User: What can a nanobody offer a histidine that sits in the middle of a strand, with an arginine on one side and a tyrosine on the other? That trio marks the site I'm asking about, on the ethyl tert-butyl ether degradation protein EthD from Mesorhizobium sp. L-2-11. Both chains are numbered sequentially.
Target sequence: MIGCLRAVIPRMRDIDGWAFRPSFGRRRPTLRLVHSPFGQGMNQPMFTRTALFEGKILEGQEDAFFSAVEERLLPIWQRLPRVQDVRLYKPVRRDADAPEIFLVLEIDYPSIEAIEEAMASPERELAKSAHEAIMPMYEGRHYHLVSLRLANFLAASG
Starting nanobody: QVQLVESGGGLVQAGASLRLSCAASGSFDSSDISFMGWYRQAPGKQRELVAAISIGSGEINYADSVKGRFTISRDRAKNMVYLQMNSLKPEDTAVYYCNFKVWYEDRNEDSWGQGTQVTVSS

Predicted starting complex, target first:
């Protein structure tokens, strides 16, 4: 099971503003949907570290669990060094044979080295300690997937 | 890899006491244990927390239904966790499970025992 349970949770499209091929003559904003080889802005996130919590929240504990995550863990995650963005998801549907994931956390970083710096930081130790507050409320394990962003496209038309 | 074995269950009368034990064995670093807990599951019900120790903080949590009657404790040297159950009620009838969470390399792993039956008769 373990080797076959790589997280295949589709990442939410990250449509944060960036332009890869600036339009000349207007320095106009967001026209290109193609990933620019010209280079990203200095703070454009390139990597996402995704934490996947597989298992279940105990019956009757769901509100307390998400309240604790938002009130006690999220502020620490937002203070991790080099963090560009933090996104928290509560899965609401899954395919019947998919892993039971009850929490998804996405944190964006500019590089693998930034992730290593964050994981060695005092803020990470605080996050580890704060995590113990939610451990009684769930069964299961958590693990990570680090992804390189290959592309970010806007929807064709709204 | 952590293997957990519960013991100490049985059939008792209401008002009696039992002491559950959980022994951890296998290939693991005991300093990576971050959480020890007792859970229970009655027939037709979902598994629920009974008592837990958060190792880093030392915080101990009890379900409201057992507070004041049950005491969780551990033996650090032996990687054992115990549940002293006093003033047992028929509502405490369940399979009791031991749970350890091990934290290493910024992730946690969950380990469960096979369970021990506790039956409290009126």
């Amino acid at each position: 099971m373990i080797g076959c349970l790589r997280a295949v949770i589709p990442r939410m499209r990250d449509i944060d503003g960036w332009a890869f091929r600036p339009s000349f003559g207007r320095r106009r904003p967001t026209l290109r949907l193609v990933h620019s080889p010209f280079g990203q802005g200095m703070n454009q996130p390139m990597f996402t570290r995704t934490a996947l919590f597989e298992g279940k929240i105990l019956e009757g504990q769901e509100d307390a669990f998400f309240s604790a995550v938002e009130e006690r863990l999220l502020p620490i995650w937002q203070r991790l060094p080099r963090v560009q963005d933090v996104r928290l998801y509560k899965p609401v549907r899954r395919d019947a044979d998919a892993p039971e994931i009850f929490l998804v956390l996405e944190i964006d970083y500019p590089s693998i080295e930034a992730i290593e710096e964050a994981m060695a930081s005092p803020e990470r130790e605080l996050a580890k300690s704060a995590h113990e507050a939610i451990m009684p409320m769930y069964e299961g394990r958590h693990y990570h997937l680090v992804s390189l962003r290959l592309a970010n496209f806007l929807a064709a038309s709204g | 890899q952590v293997q957990l074995v519960e013991s100490g269950g049985g059939l008792v009368q209401a008002g009696a006491s039992l002491r559950l034990s959980c022994a951890a064995s296998g290939s693991f670093d005991s300093s990576d244990i971050s959480f020890m807990g007792w859970y229970r599951q009655a027939p037709g019900k979902q598994r629920e927390l009974v008592a837990a120790i958060s190792i880093g903080s030392g915080e101990i949590n009890y379900a409201d239904s057992v507070k004041g009657r049950f005491t969780i404790s551990r033996d650090r040297a032996k990687n054992m966790v115990y549940l002293q159950m006093n003033s047992l009620k028929p509502e405490d009838t369940a399979v009791y499970y031991c749970n350890f969470k091990v934290w290493y390399e910024d992730r946690n792993e969950d380990s469960w025992g096979q369970g021990t039956q506790v039956t409290v008769s009126s």

Expert: The histidine is the target's H142, between R141 and Y143. In the starting model, the binder's CDR3 runs along this strand: N108 hydrogen-bonds with H142, R107 rests against Y143, and E109 forms a salt bridge with R141. CDR2 sits over a helix at the target's E132, while CDR1 and some framework residues cover M135, P136 and E139. All of this, poses and outcomes alike, is computed rather than measured, so experiments could disagree.

User: Start at the end of CDR3, then. What does D110W do?

Expert: Predicted affinity decreases sharply, so the baseline stays as it is. D110's side chain hydrogen-bonds to the backbone of the target's G140. W110 lies against G140 and R141 instead, without that bond. Elsewhere, the binder's R47 loses its salt bridge with E139. A likely reason is that a bulky, uncharged ring can't replace a small acid here.

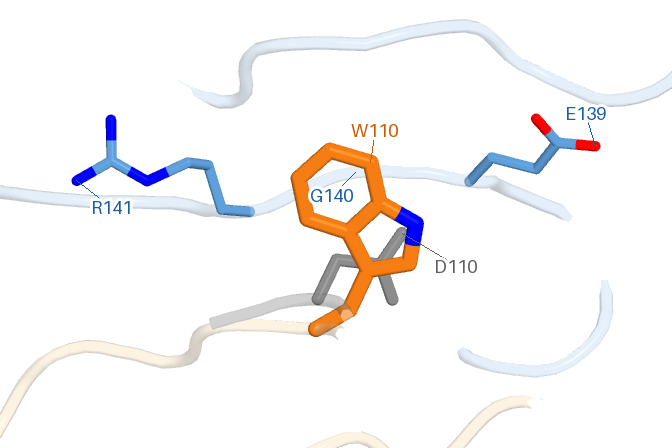
Close-up of D110W, with the old side chain gray, the new one orange, and the target's E139, G140 and R141 blue. These views use one predicted model apiece and draw its polar contacts as dashes; the text goes by what most predictions agree on, which may be fewer bonds.

User: Two positions back is N108, facing H142 itself. How does N108P fare?

Expert: It decreases predicted affinity, and the baseline is kept. N108 hydrogen-bonds to the target's Y138 and H142 through its side chain, and pairs with H142 backbone to backbone. P108 has none of these bonds, only contacts with H131, M135 and H142. Proline has no backbone NH and no polar side chain, which probably accounts for much of the loss.

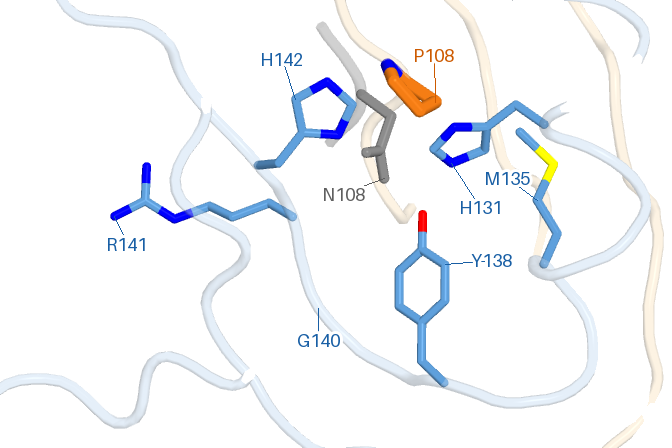
Close-up of N108P beside the target's H131, M135, Y138, G140, R141 and H142.

User: Over in CDR1, S34T adds just one methyl group. Does that matter?

Expert: Yes: predicted affinity decreases, and the baseline doesn't change. S34 only grazes the target's E132 and M135, and T34 makes firmer contact with M135. Meanwhile the binder's Y39 loses its hydrogen bond to the backbone of P136, and L49 loses its contact with P136. Perhaps the extra bulk disturbs these neighbors.

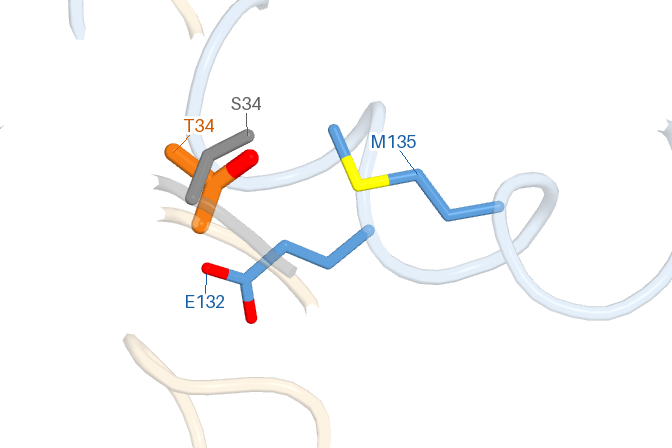
Close-up of S34T, with the target's E132 and M135.

User: Back in CDR3, what about R107P?

Expert: This mutant's predicted affinity decreases by a wide margin, leaving the baseline in place. R107 lies against the target's Y143. P107 gives up that contact and does little more than brush R141. The neighboring D106 also loses its salt bridge with R124. Proline is probably too small to cover the tyrosine as arginine does.

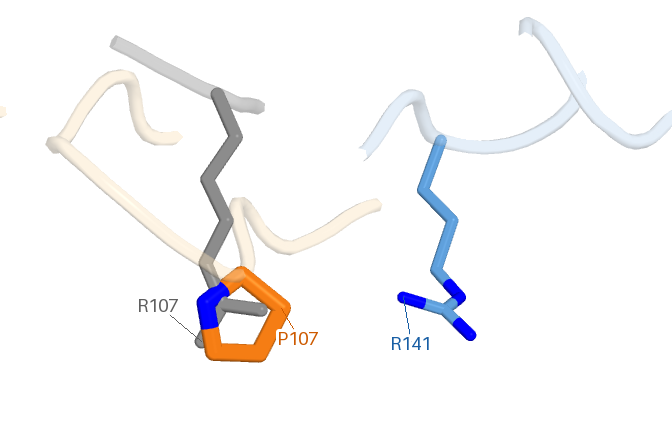
Close-up of R107P near the target's R141, with the old binder laid onto the new pose.

User: And D110Y? Tyrosine is aromatic like tryptophan, but it carries a hydroxyl.

Expert: The hydroxyl doesn't rescue it, and predicted affinity again decreases sharply. The baseline keeps D110. Like W110, Y110 rests on the target's G140 and R141 and lacks the aspartate's hydrogen bond to the G140 backbone. The binder's N108 loses its own bond to that backbone too. Both aromatic edits suggest that surface contact is a poor substitute for the acid.

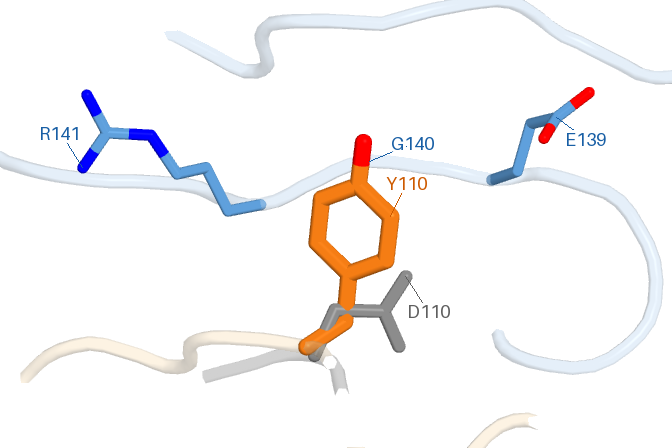
Close-up of D110Y, with the target's E139, G140 and R141.

User: Now an aromatic at the neighboring position that faces Y143: R107W.

Expert: Here predicted affinity increases, so R107W is carried forward into the baseline. W107 covers the target's Y143, as R107 did, but with a flat aromatic surface that probably suits a tyrosine better. Nearby, D110 gains a backbone-to-backbone hydrogen bond with G140 and a contact with E139. There are losses as well, including the bond from N108's side chain to Y138.

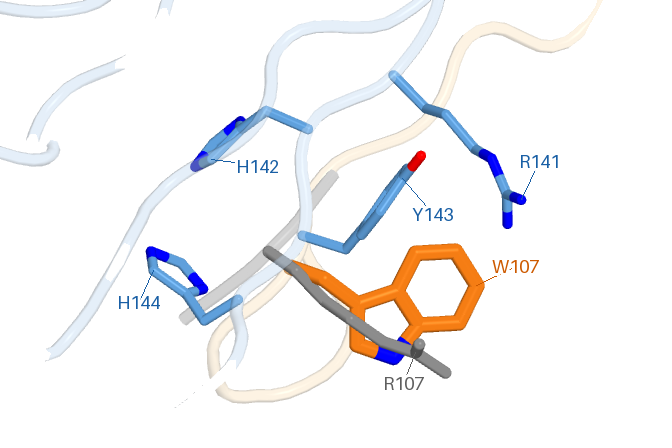
Close-up of R107W beside the target's R141, H142, Y143 and H144.

User: With W107 in the baseline, does a second aromatic next door help? Take N108Y.

Expert: No, predicted affinity decreases greatly, and the baseline keeps N108. The backbone pairing with the target's H142 survives, and Y108 even adds contacts with H131, M135 and H142. The contacts alone therefore don't explain the drop. The larger side chain may carry a cost that they don't show.

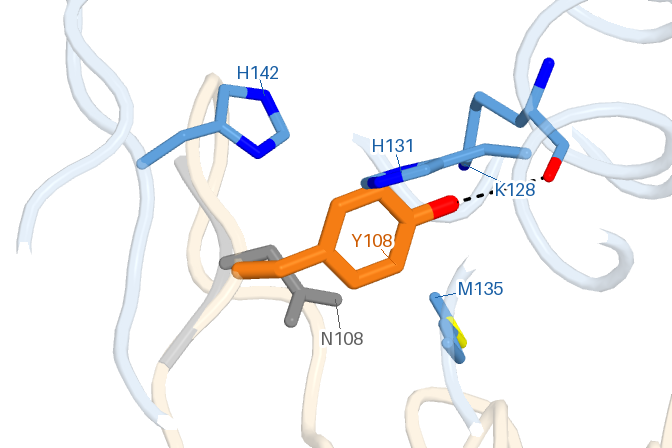
Close-up of N108Y with the target's K128, H131, M135 and H142, the old binder laid onto the new pose.

User: Let's move to CDR2, above the helix. What happens with S54P?

Expert: Predicted affinity is essentially unchanged, so the edit isn't adopted. S54 touches the target's E132, and P54 does the same. With no other contact altered, a neutral result is unsurprising.

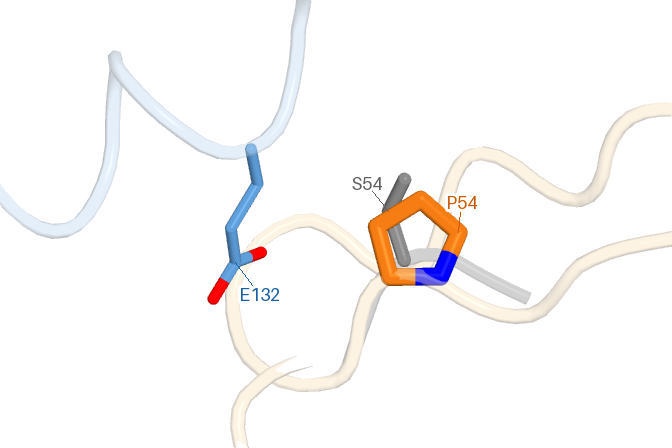
Close-up of S54P, with the target's E132.

User: At N108 again, N108D keeps the size and swaps the amide for an acid. Is that tolerated?

Expert: It isn't: predicted affinity decreases sharply, and N108 remains in the baseline. On paper D108 looks well connected, since its side chain hydrogen-bonds to the target's Y138 and H142 and the backbone pairing with H142 persists. Those contacts don't account for the result. The added negative charge is one possible cost.

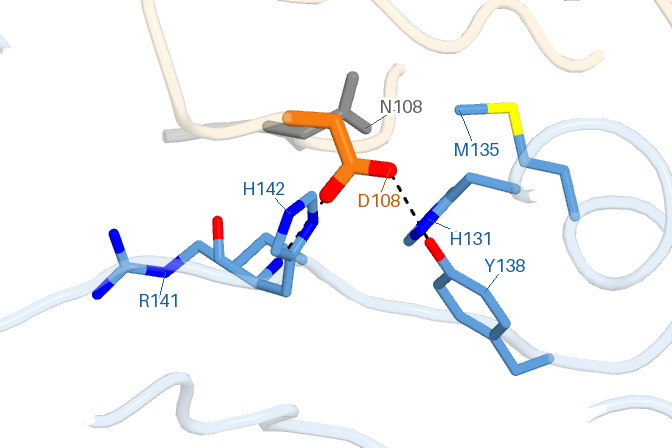
Close-up of N108D near the target's H131, M135, Y138, R141 and H142, with the old binder laid onto the new pose.

User: And S34N, back in CDR1?

Expert: Predicted affinity decreases in this mutant, and the baseline keeps its serine. S34 rests against the target's M135, and so does N34, so the contacts offer no explanation. Threonine and asparagine are both larger than serine, though, which hints that room is limited here.

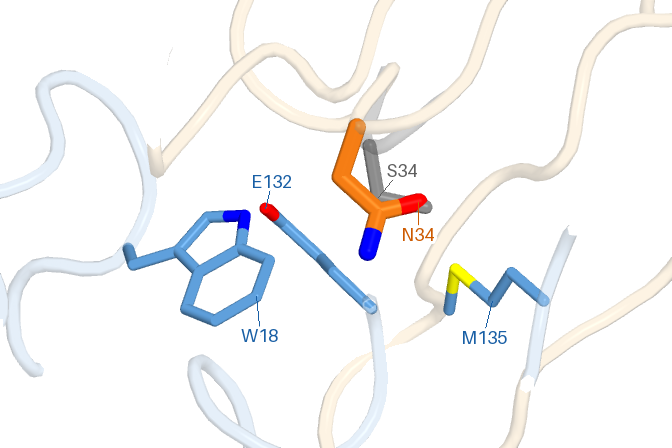
Close-up of S34N, with the target's W18, E132 and M135 and the old binder laid onto the new pose.

User: Proline made little difference at position 54. What about S54G, which removes the side chain altogether?

Expert: This one increases predicted affinity, and G54 joins W107 in the baseline. G54 itself now only skims the target's E132. Its neighbors do more: the backbone of I55 hydrogen-bonds to E132, and S57 gains a backbone bond to S129 and a side-chain bond to E132. Losing the side chain may let the loop settle closer to the helix.

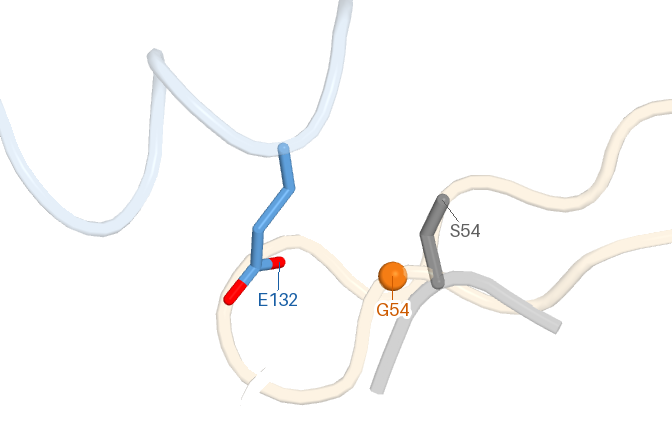
Close-up of S54G, with the target's E132.

User: Two residues along, G56D puts an acid near that same helix. How does it do?

Expert: Predicted affinity stays about the same, so G56 is retained. The backbone bond from position 56 to the target's E132 remains, and D56 adds a side-chain bond to S129. In exchange, S57's backbone loses its own bond to S129. The two changes may roughly cancel.

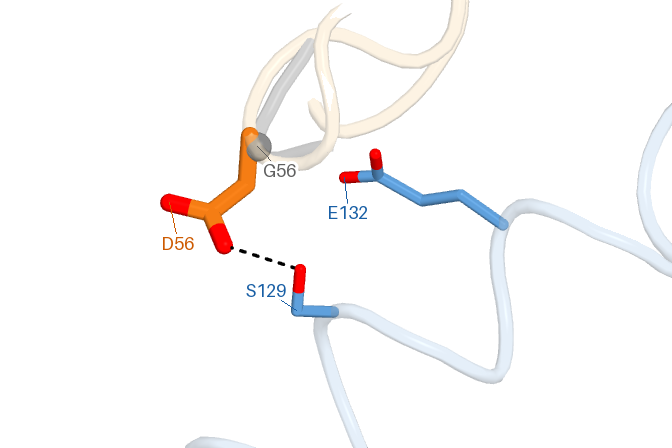
Close-up of G56D with the target's S129 and E132, the old binder laid onto the new pose.

User: D110N is the subtlest edit yet at that position, with nearly the same shape but no charge. Does it hold up?

Expert: No, predicted affinity decreases greatly, and the baseline keeps D110. N110 still touches the target's G140, but both the side-chain bond to the G140 backbone and the backbone pairing with it are gone. The whole pose also shifts, which blurs the cause. Still, with the size almost unchanged, the missing negative charge is a reasonable suspect.

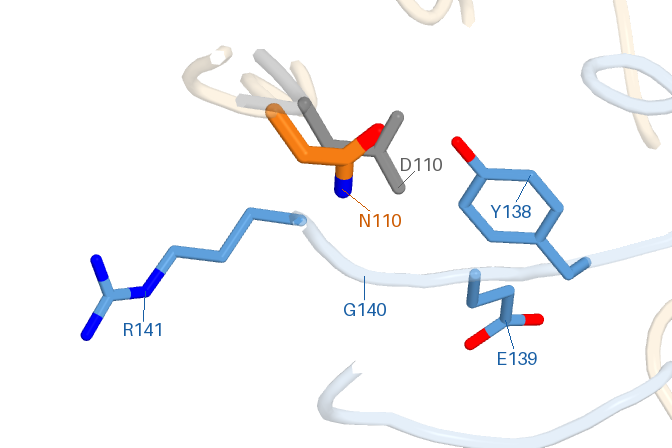
Close-up of D110N beside the target's Y138, E139, G140 and R141.

User: What if position 56 gets only a methyl group, as in G56A?

Expert: Predicted affinity barely moves, and the baseline stays put. A56 keeps the backbone bond to the target's E132 and touches S129, while S57's backbone again loses its bond to S129. As with aspartate, a small gain and a small loss seem to balance.

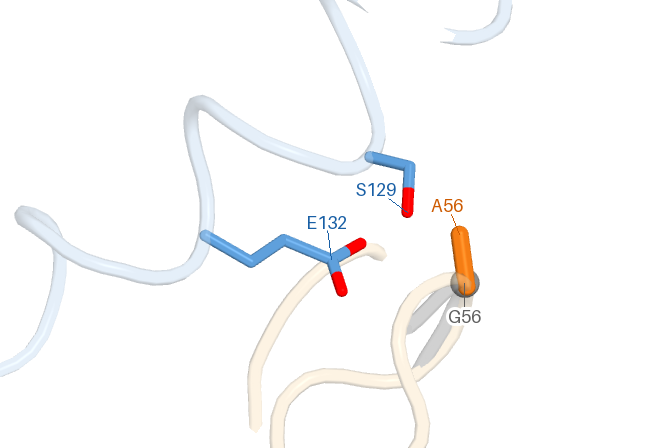
Close-up of G56A with the target's S129 and E132, the old binder laid onto the new pose.

User: And G54N, which gives position 54 a polar side chain again?

Expert: Predicted affinity decreases sharply, so G54 stays. N54 makes more contact with the target's E132 than glycine does, yet the backbone bonds from I55 to E132 and from S57 to S129 disappear, as does the salt bridge between the binder's E59 and R72. The bulkier side chain probably disrupts the loop's fit.

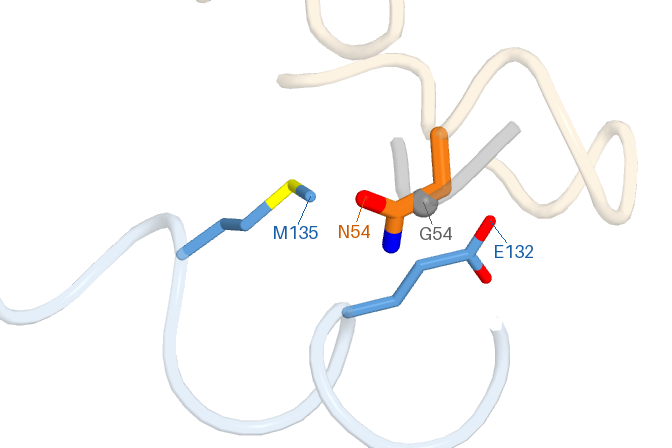
Close-up of G54N, with the target's E132 and M135.

User: S57 keeps coming up. What does S57G do?

Expert: It decreases predicted affinity by a wide margin, and the baseline keeps S57. The serine's side chain bonds to the target's E132, and its backbone bonds to both S129 and E132. G57 retains only the backbone bond to E132. Glycine has no hydroxyl to offer, which likely explains part of the loss.

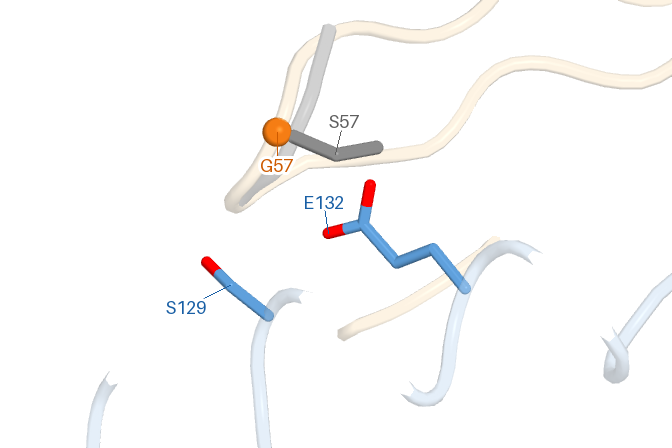
Close-up of S57G, with the target's S129 and E132.

User: Which design comes out on top, then?

Expert: The best is the baseline carrying R107W and S54G. Compared with the start, its predicted affinity increases greatly.
Final nanobody: QVQLVESGGGLVQAGASLRLSCAASGSFDSSDISFMGWYRQAPGKQRELVAAIGIGSGEINYADSVKGRFTISRDRAKNMVYLQMNSLKPEDTAVYYCNFKVWYEDWNEDSWGQGTQVTVSS

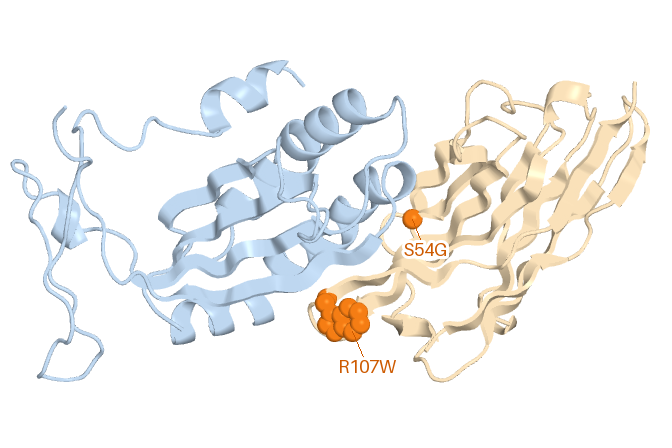
The whole final complex, with the target pale blue, the binder pale orange, and the side chains that differ from the start shown as orange spheres.

User: So what does this target want from a binder?

Expert: Along the strand, the predictions favor a broad aromatic at 107 against the target's Y143, where tryptophan does better than arginine and proline does much worse. At 108 they favor asparagine, which pairs with H142 through its backbone; proline, tyrosine and aspartate all cost affinity, the last two for reasons the contacts leave open. At 110 they favor a small acid by G140. Tryptophan, tyrosine and even asparagine fare far worse.

Over the helix, they favor glycine at 54, with proline no better than serine and asparagine harmful, and serine at 57, whose hydroxyl reaches E132. Position 56 is forgiving, since glycine, alanine and aspartate score alike. In CDR1, serine at 34 is preferred to the larger threonine and asparagine.

Other contacts look sensible but were never varied: D106 with R49 and R124, E59 with R72, R47 with E139, and W103 against K128 and H142. Keeping those charge pairs is a cautious default, not a tested lesson. The main things to avoid are bulk in the tight spots at 34 and 54, loss of the acid at 110, and the assumption that more contacts mean tighter predicted binding. N108Y and N108D both argue against that.